# Fitting a minibinder to ribonuclease HII

This site on ribonuclease HII poses a problem of mixed chemistry: nonpolar and aromatic side chains lie among charged ones, so a binder has to cover the former without stranding the latter away from water. The starting point is an 81-residue helical minibinder. All structures and binding effects here are computed from modelled interfaces, and none is measured.

Target: MATIKEIKEQLAAISDLLDPHWTEFEADARSGVQAAVRQRKKIIQADLDEEVRLENMLRYEKDLYLQGYQAIAGIDEVGRGPLAGPVVAACVILPKNCKIRHLNDSKKIPKKKHEEIYKQVVKVALAIGIGRISSEMIDQVNIYEATKMAMLQAIDDLQGLVSRPDYLLIDAMNLGISIPQSSIIKGDAHSLSIAAASIVAKVTRDRMMIGYDEIYPGYGFAQNVGYGTKQHLEGLETLGVTPIHRRTFEPIKSMLKEKN

Starting binder: MKVSKKDLDRIIQAVVDYLFLPQPRTREALERYARSSSIFLSPKAKEILSAALQRLFEMPLTDETRAFILRELRKIREAAR

Backbone model:
């Protein structure tokens, strides 16, 4: 009679939910065998579900390849809402039919997985460009225009095997340039290329904000990355603004007027 | 001759940009801010600054070296207040 360990090894060879070999394992009365069958079926179903999810996220890219485009860039930004730090945008060109398991909207990825998925994007991407626009420039123009500037900077700084996209998939934004483009609402949830850009921008900006926490302690930048948490607002009250604070954002704008 | 507080703040941000985005654009921006800050420096002080920047650009950017540079920037900022 095969041991539970031996049965788990045999189950690992089954990759199809319709495999006829299931019946012999399902007939085994031992509860350890039944648990191993359930676990293996759950793994197979999760792999099938992930394949479907990734196929759906490639819909825009596949359609563009059918139209004859060859270098499709995904573009996204991070850092529109924080009270401090830059806005960062990324431009990512993935290989055709590229599938990176668990790549998704950065907000849906557990924070501990961000570095792992970022490394996978960097490893497989044909090109990556990153743009960043300072809080001072955000104050001079506004966050909407600064975001466009960051995206254009990301396109201009593309590094890799391909340096010029022939089509842009952009998260909820249109750029004033001649490269053909589509603005996709919630694009980081619907385009794998935009999701890749989302992760690159997020990891890059988070690293910068952790660095700024070292220079400007007392605001919690290593944790809040510039968002207006209780700790950040308390730091503003006791320590005042830093050079990386967005002086035109509330509540900072009102705080500065009261001190004058 | 001292670097102004505003020039120091811009240099700090340019160094952080280079540390986390070591690209031609961020390197050139740091070099530009360093040149504009040095306009009233002696020839010897300019030579020292140029050598420090060259050493920074040749440095491998590990987590340890980034942390060291960030701590030095904090000390410089605090001393300038």
């Amino acid at each position: 009679m095969a041991t539970i360990k031996e049965i788990k090894e045999q189950l690992a060879a089954i990759s199809d939910l319709l495999d006829p070999h299931w019946t012999e394992f399902e007939a085994d009365a031992r509860s350890g065998v039944q648990a191993a069958v359930r676990q293996r079926k759950k793994i197979i179903q999760a792999d099938l579900d992930e394949e479907v999810r990734l196929e759906n996220m490639l819909r825009y890219e596949k359609d563009l390849y059918l139209q004859g485009y060859q270098a499709i860039a995904g573009i996204d930004e991070v850092g529109r809402g924080p009270l401090a730090g830059p806005v960062v945008a990324a431009c990512v060109i993935l290989p055709k039919n590229c599938k990176i398991r668990h790549l998704n909207d950065s907000k849906k990825i557990p924070k501990k997985k961000h570095e792992e998925i970022y490394k996978q994007v960097v490893k497989v991407a044909l090109a990556i460009g990153i743009g960043r626009i300072s809080s001072e420039m955000i104050d001079q123009v506004n966050i909407y225009e600064a975001t466009k500037m960051a995206m254009l900077q990301a396109i201009d700084d593309l590094q890799g095997l391909v340096s010029r996209p022939d089509y842009l998939l952009i998260d909820a934004m249109n750029l004033g340039i001649s490269i053909p483009q589509s603005s996709i609402i919630k694009g980081d949830a619907h385009s794998l290329s935009i999701a890749a850009a989302s992760i690159v921008a997020k990891v890059t900006r988070d690293r910068m904000m952790i660095g700024y926490d070292e220079i400007y302690p007392g605001y919690g930048f290593a944790q809040n990355v510039g968002y207006g948490t209780k700790q950040h607002l308390e730091g503003l009250e006791t320590l005042g603004v830093t050079p990386i604070h967005r002086r035109t954002f509330e509540p900072i704008k009102s705080m500065l007027k009261e001190k004058n | 001759m001292k670097v102004s507080k505003k020039d120091l703040d811009r240099i700090i941000q340019a160094v952080v940009d280079y540390l986390f985005l070591p690209q031609p654009r961020t390197r050139e921006a740091l070099e530009r801010y360093a040149r504009s800050s040095s306009i009233f420096l002696s020839p010897k002080a300019k030579e020292i600054l140029s050598a420090a920047l060259q050493r920074l650009f040749e440095m491998p950017l590990t987590d340890e070296t980034r942390a060291f540079i960030l701590r030095e920037l904090r000390k410089i900022r605090e001393a300038a207040r």

Each design is made from, and compared with, the best one so far, which I call the reference.

## The binder's helix 1 and its neighbours

Swapped into the starting reference, F20Q, Q23R and L70Y leave predicted binding about the same. In helix 1, Gln20 keeps the phenylalanine's contacts with the target's Arg207 and Met208 but loses Gly211. In the following loop, Arg23 forms a salt bridge with target Asp157, which the glutamine only grazes. Tyr70 in helix 4 covers target Gly211, Glu214 and Ile215 just as leucine does. Gains and losses may cancel, and the reference stays.

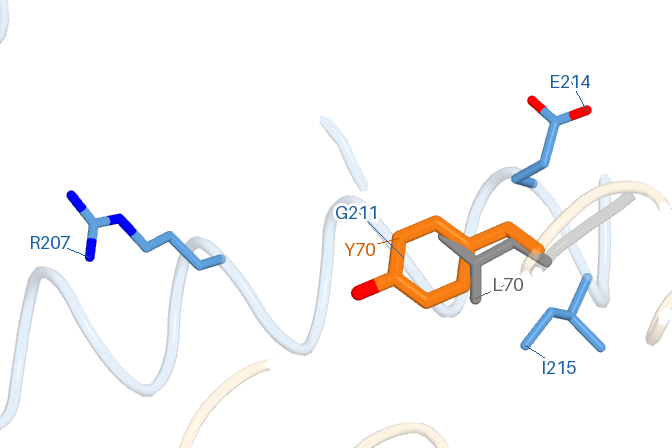
L70Y beside target Arg207, Gly211, Glu214 and Ile215, with the old side chain gray, the new one orange and target residues blue. Here and below, any dashes link polar atoms that lie close in one sampled model; the description keeps to bonds found in a majority of the models.

For V16R, F20L and R71V, predicted binding is greatly weakened relative to the reference. The variant has no reliable pose, so only the old contacts are informative: Val16 in helix 1 rests on target Tyr212, Phe20 on the helix around Met208, and Arg71 in helix 4 on Glu214. A long, charged arginine may fit poorly in the valine's place, but any of the substitutions could be responsible.

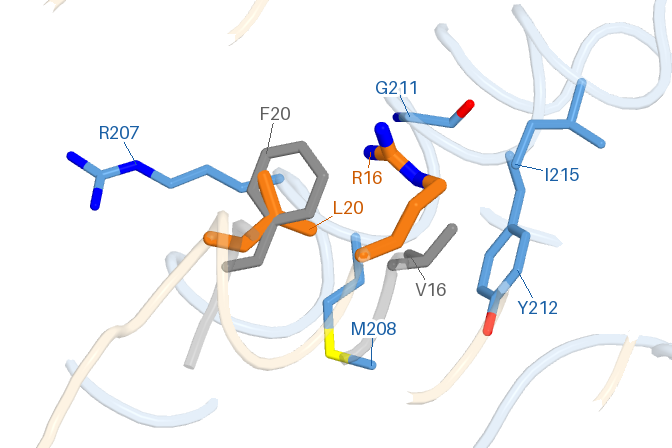
F20L and V16R with target Arg207, Met208, Gly211, Tyr212 and Ile215.

Q13Y, V16W and L21V together seem to hurt predicted binding badly, and again the placement is uncertain. In the reference, Gln13 and Val16 both lean on target Tyr212, while loop residue Leu21 touches Ile130, Arg132, Thr204 and Met208. Large rings on adjacent turns of helix 1 could crowd the surface, and valine may be too short for the loop's contacts.

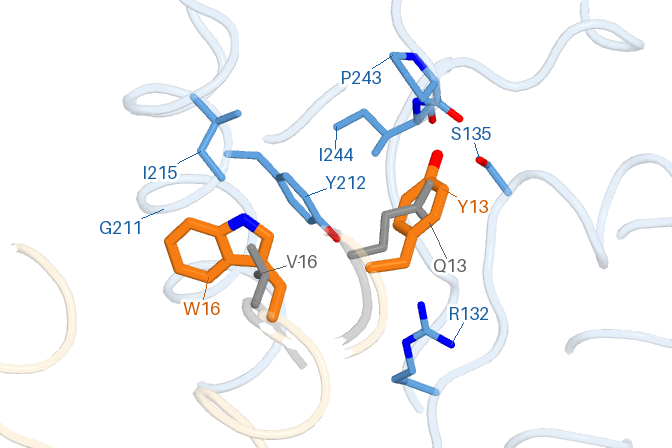
Q13Y and V16W, laid onto the earlier design's pose, near target Arg132, Tyr212, Ile215 and Pro243.

Introducing V16R, D17S and L70N is predicted to impair binding severely, with no dependable pose. Serine cannot make the salt bridge from Asp17 in helix 1 to target Arg132, and asparagine puts a polar group where Leu70 covers target Ile215. These last three designs, all discarded, each enlarge Val16. That suggests limited room there, although the position never changes alone.

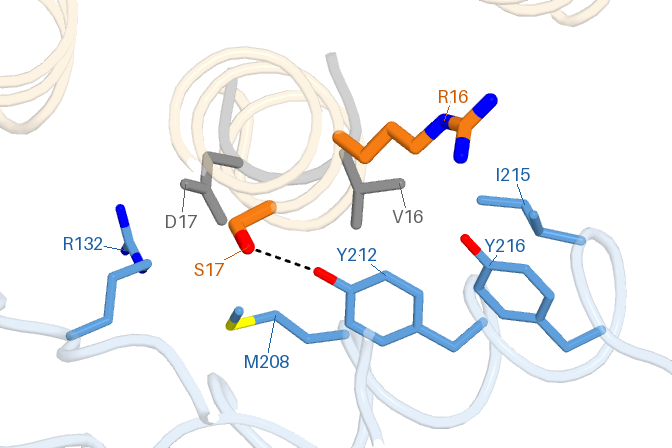
D17S and V16R with target Arg132, Met208, Tyr212, Ile215 and Tyr216.

## The binder's helices 2 and 4, and the edge near target Pro243

With T26S, A29S and R77Y, predicted binding improves relative to the reference. Arg77 in helix 4 donates a hydrogen bond to the backbone of target Ile215 and lies against Tyr216. Tyr77 gives up that bond but touches both Tyr216 and Pro243, a natural setting for an aromatic ring. Positions 26, in a loop, and 29, in helix 2, make no consistent contact before or after. The tyrosine is thus the likeliest contributor, though it is not isolated, and all three substitutions enter the new reference.

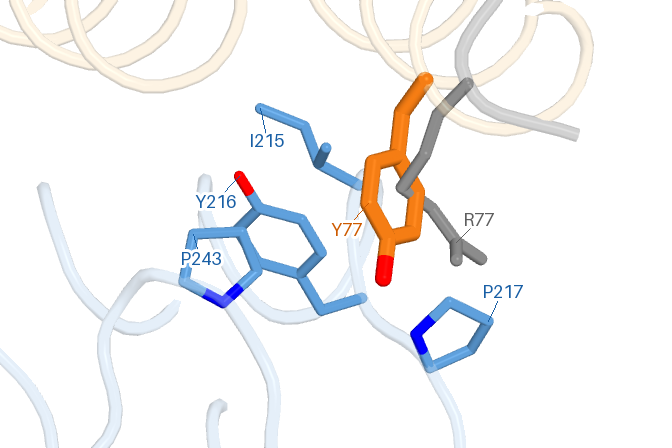
R77Y with target Ile215, Tyr216, Pro217 and Pro243.

Y33F seems to do next to nothing to predicted binding. It removes a hydroxyl from helix 2, where neither ring engages the target steadily in these models, so there is little to lose. The reference keeps tyrosine.

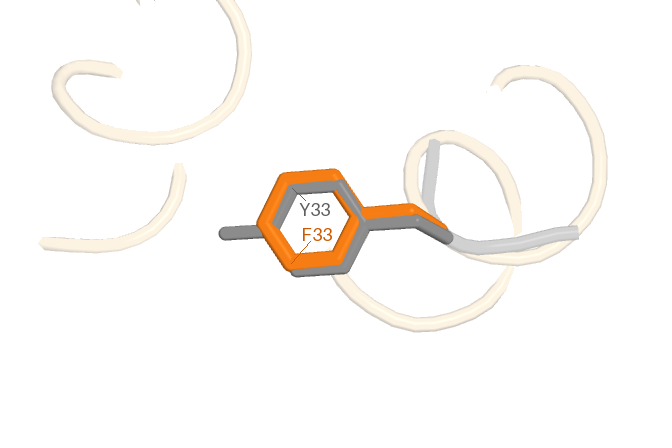
Y33F, with no target residue near enough to be drawn.

Placed in the reference, I12W sharply impairs predicted binding. Ile12 in helix 1 sits on target Ile215, whereas tryptophan reaches to Tyr216 and Pro243. Meanwhile, binder Gln13 leaves Tyr212 and Ile244, and binder Lys6 loses its salt bridge to Glu136. Like charges also approach each other, with binder Lys5 near target Arg247 and binder Asp9 near Glu136. The bulky indole apparently displaces the helix, and Ile12 stays.

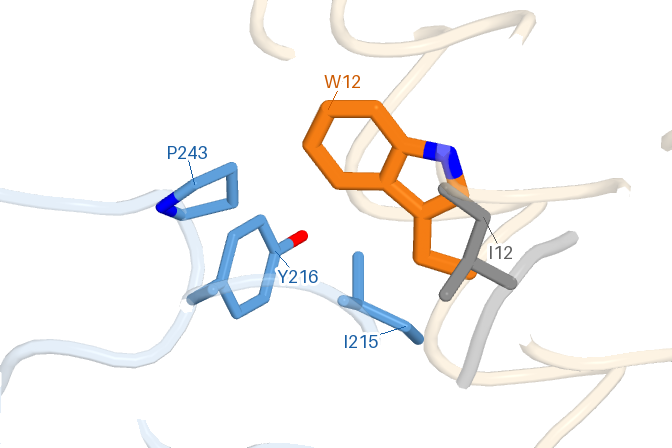
I12W with target Ile215, Tyr216 and Pro243.

## Along the target's Gly211 to Pro217 stretch and beside Ile130

For Q13L, Q23R and L70F, the prediction is much weaker binding than the reference. Leu13 retains target Tyr212 but loses Ile244. Arg23 again pairs with target Asp157, and Phe70 keeps the leucine's partners. Elsewhere, binder Val16, Phe20 and Pro22 lose touch with Met208, Gly211 and Ile130, respectively. Arg23 and a ring at 70 appeared earlier without net harm, which casts suspicion on Leu13 without proving the case. None is kept.

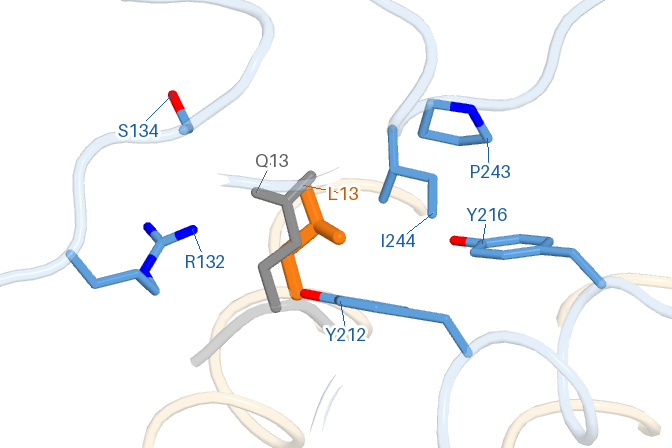
Q13L with target Arg132, Tyr212, Tyr216, Pro243 and Ile244.

R74Y seems to make little difference to predicted binding. From helix 4, both side chains lie against target Ile215 and Pro217. Arginine's aliphatic stem and tyrosine's ring can probably provide similar cover, with the charge mattering little. Arg74 remains.

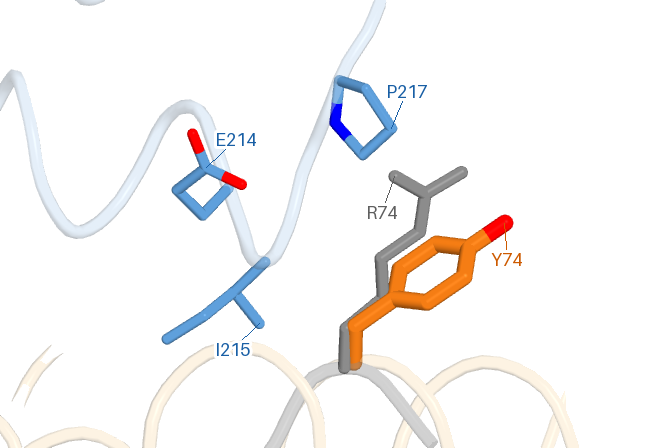
R74Y with target Glu214, Ile215 and Pro217.

Swapped into the reference, L21Y impairs predicted binding. The tyrosine keeps this loop position's contact with target Ile130 and adds a hydrogen bond to Asp157. However, binder Arg25 loses its salt bridge to that same aspartate, and binder Pro22 comes off Ile130. The new bond seems to cost more in the surrounding loop than it returns, so leucine stays.

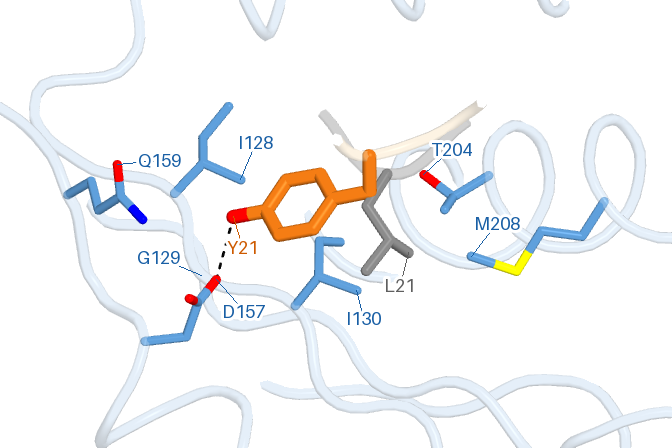
L21Y with target Ile130, Asp157, Gln159, Thr204 and Met208.

For Q13I, predicted binding is improved relative to the reference. Glutamine already touches target Tyr212 and Ile244; isoleucine adds Pro243 and a backbone hydrogen bond to Tyr212. Nearby, binder Asp17 gains a hydrogen bond to Tyr212 and contact with Met208, and Val16 shifts from Met208 to Gly211. Binder Ile12 loses Ile215, and the Lys6 salt bridge goes too. I read this as helix 1 seating better overall. Since the design containing leucine fared poorly, hydrophobicity alone may not explain it. Ile13 joins the reference.

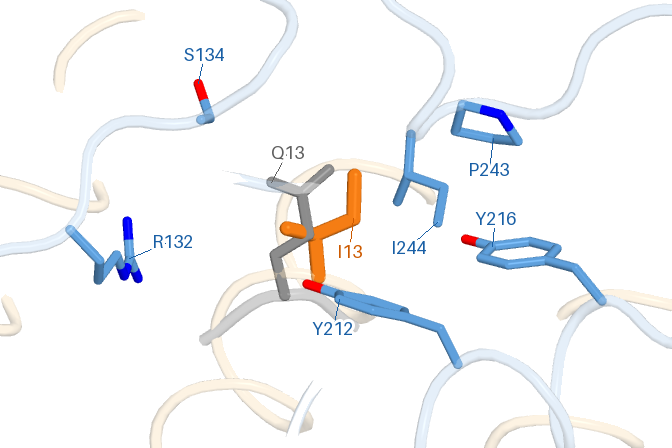
Q13I with target Arg132, Tyr212, Tyr216, Pro243 and Ile244.

F20Y, L70M and Y77Q seem to hurt a great deal in the prediction. Tyr20 and Met70 keep their predecessors' partners. Gln77 makes a hydrogen bond to the backbone of target Ile215, as arginine once did, but abandons Tyr216 and Pro243. Binder Ile13 also loses its packing against Tyr212, and Arg25 its salt bridge. This fits a preference for a ring at 77, though the other substitutions may share the blame. The reference stands.

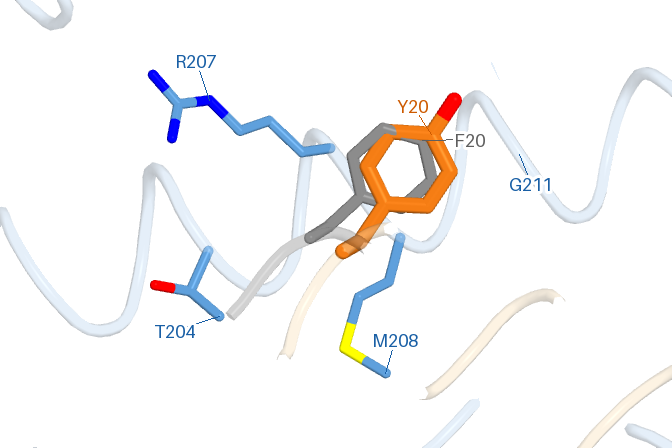
F20Y with target Thr204, Arg207, Met208 and Gly211.

## The target's charged residues and the binder's loops

Introduced together, D17A, P22A and R32L do not appreciably alter predicted binding. Ala17 still touches target Arg132 and Met208 but has neither the salt bridge nor the hydrogen bond to Tyr212. Ala22 in the loop leaves Ile130 and only brushes Tyr118. In helix 2, Leu32 lies against target Asp156 and Asp157 without the arginine's polar bonds. Those interactions may be worth little once the cost of shedding water is paid, or new packing by binder Val16 and Leu21 may compensate. The substitutions are not adopted.

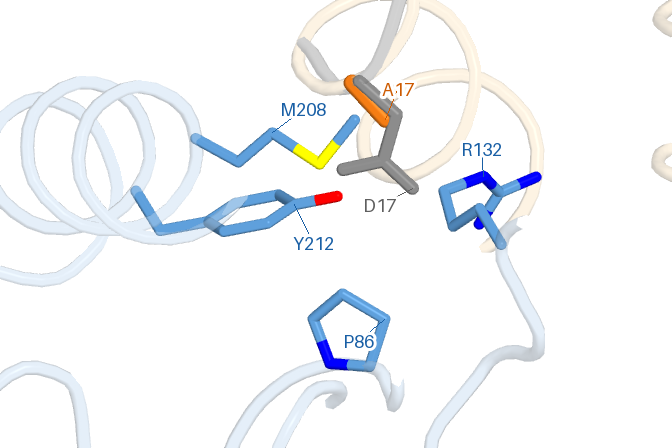
D17A with target Pro86, Arg132, Met208 and Tyr212.

For F40E, predicted binding is weakened relative to the reference. Phe40, in the loop after helix 2, rests on target Glu136, Met137 and Gln140, while glutamate finds no lasting contact. Binder Ile13, Val16 and Asp17 lose some packing as well. A carboxylate is presumably poor cover for methionine and unwelcome beside another glutamate, so Phe40 is retained.

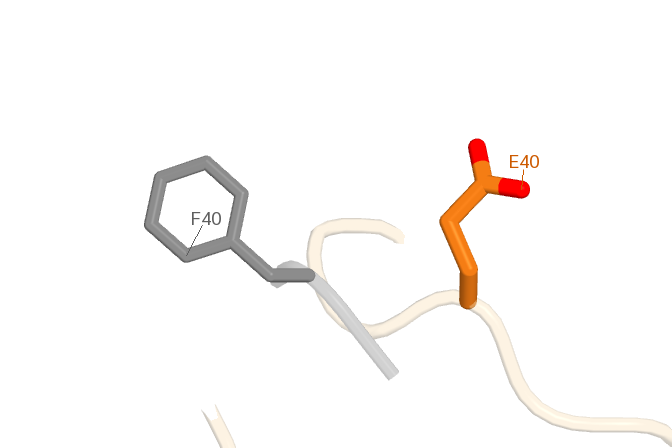
F40E, with the old binder laid onto the new pose and no target residue near enough to be drawn.

I13R seems to leave predicted binding much as it is. Arginine keeps the contacts with target Tyr212 and Ile244, including the backbone hydrogen bond, and trades Pro243 for a salt bridge to Glu136. Farther away, binder Ser26 loses a hydrogen bond to Gln159, and Ser29 and Arg32 lose polar links to Asp157. Position 13 apparently accepts a charged tip when the stem still packs and the charge has a partner. Isoleucine stays in the reference.

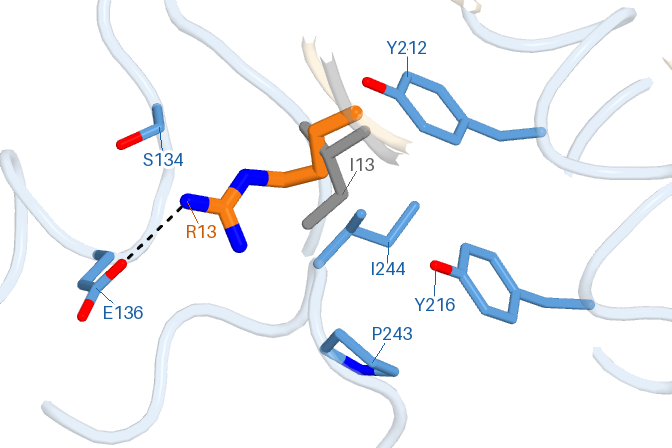
I13R with target Glu136, Tyr212, Tyr216, Pro243 and Ile244.

Swapped into the reference, L21M is predicted to impair binding severely. Methionine extends beyond target Ile130 to Arg132 and Thr204, but binder Ile13 loses packing against Tyr212 and Pro243, and Val16 leaves Gly211. As with tyrosine, a longer side chain here may gain local contacts by disturbing others, although the contacts do not fully explain so large a drop. Leu21 remains.

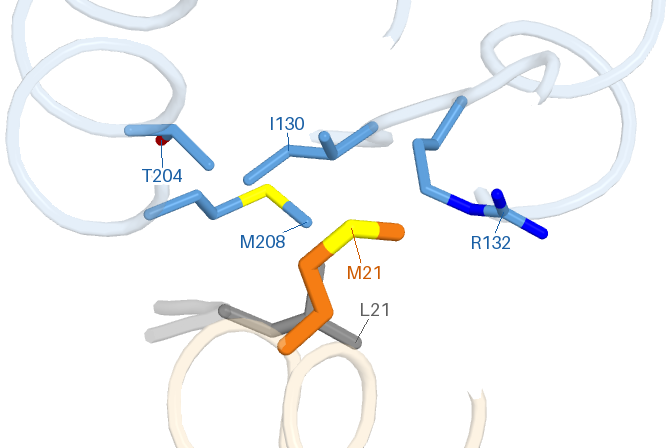
L21M with target Ile130, Arg132, Thr204 and Met208.

## What this surface asks of a binder

The best design overall carries Q13I, T26S, A29S and R77Y. It is predicted to bind far better than the start, and its modelled interface is confident.

Final binder: MKVSKKDLDRIIIAVVDYLFLPQPRSRESLERYARSSSIFLSPKAKEILSAALQRLFEMPLTDETRAFILRELRKIYEAAR

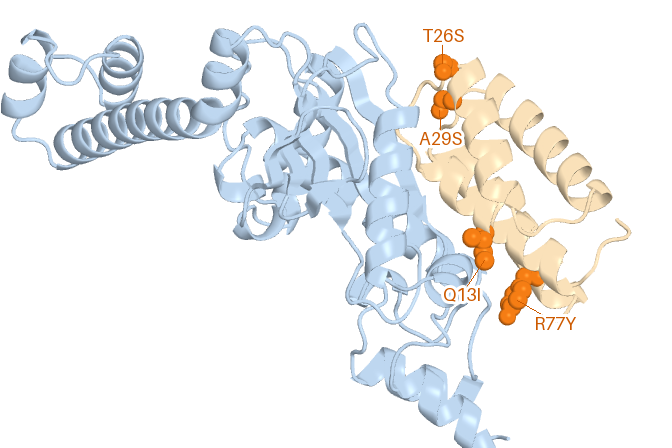
The whole final complex, with the target pale blue, the binder pale orange and side chains that differ from the start as orange spheres.

The predictions favor close nonpolar cover of the target from Met208 to Tyr216, extending to Pro243 and Ile244. On the binder's helix 1, that means isoleucine at 13, or arginine reaching target Glu136, flanked by the compact Ile12 and Val16. Phe20 covers target Met208 and Gly211, though glutamine is tolerated in one combination. On helix 4, Leu70 and either arginine or tyrosine at 74 cover target Ile215. Tyrosine looks preferable at 77, on evidence from combined substitutions.

In the binder's loops, the predictions favor leucine at 21 against target Ile130, and phenylalanine over glutamate at 40 beside Met137. The polar bonds from binder Asp17 and Arg32 appear more negotiable.

The things to avoid, by these predictions, are tryptophan at 12, longer side chains at 21, a negative charge at 40 and probably bulk at 16. An added hydrogen bond or salt bridge is no assurance of better predicted binding, especially if it disturbs the packing around it.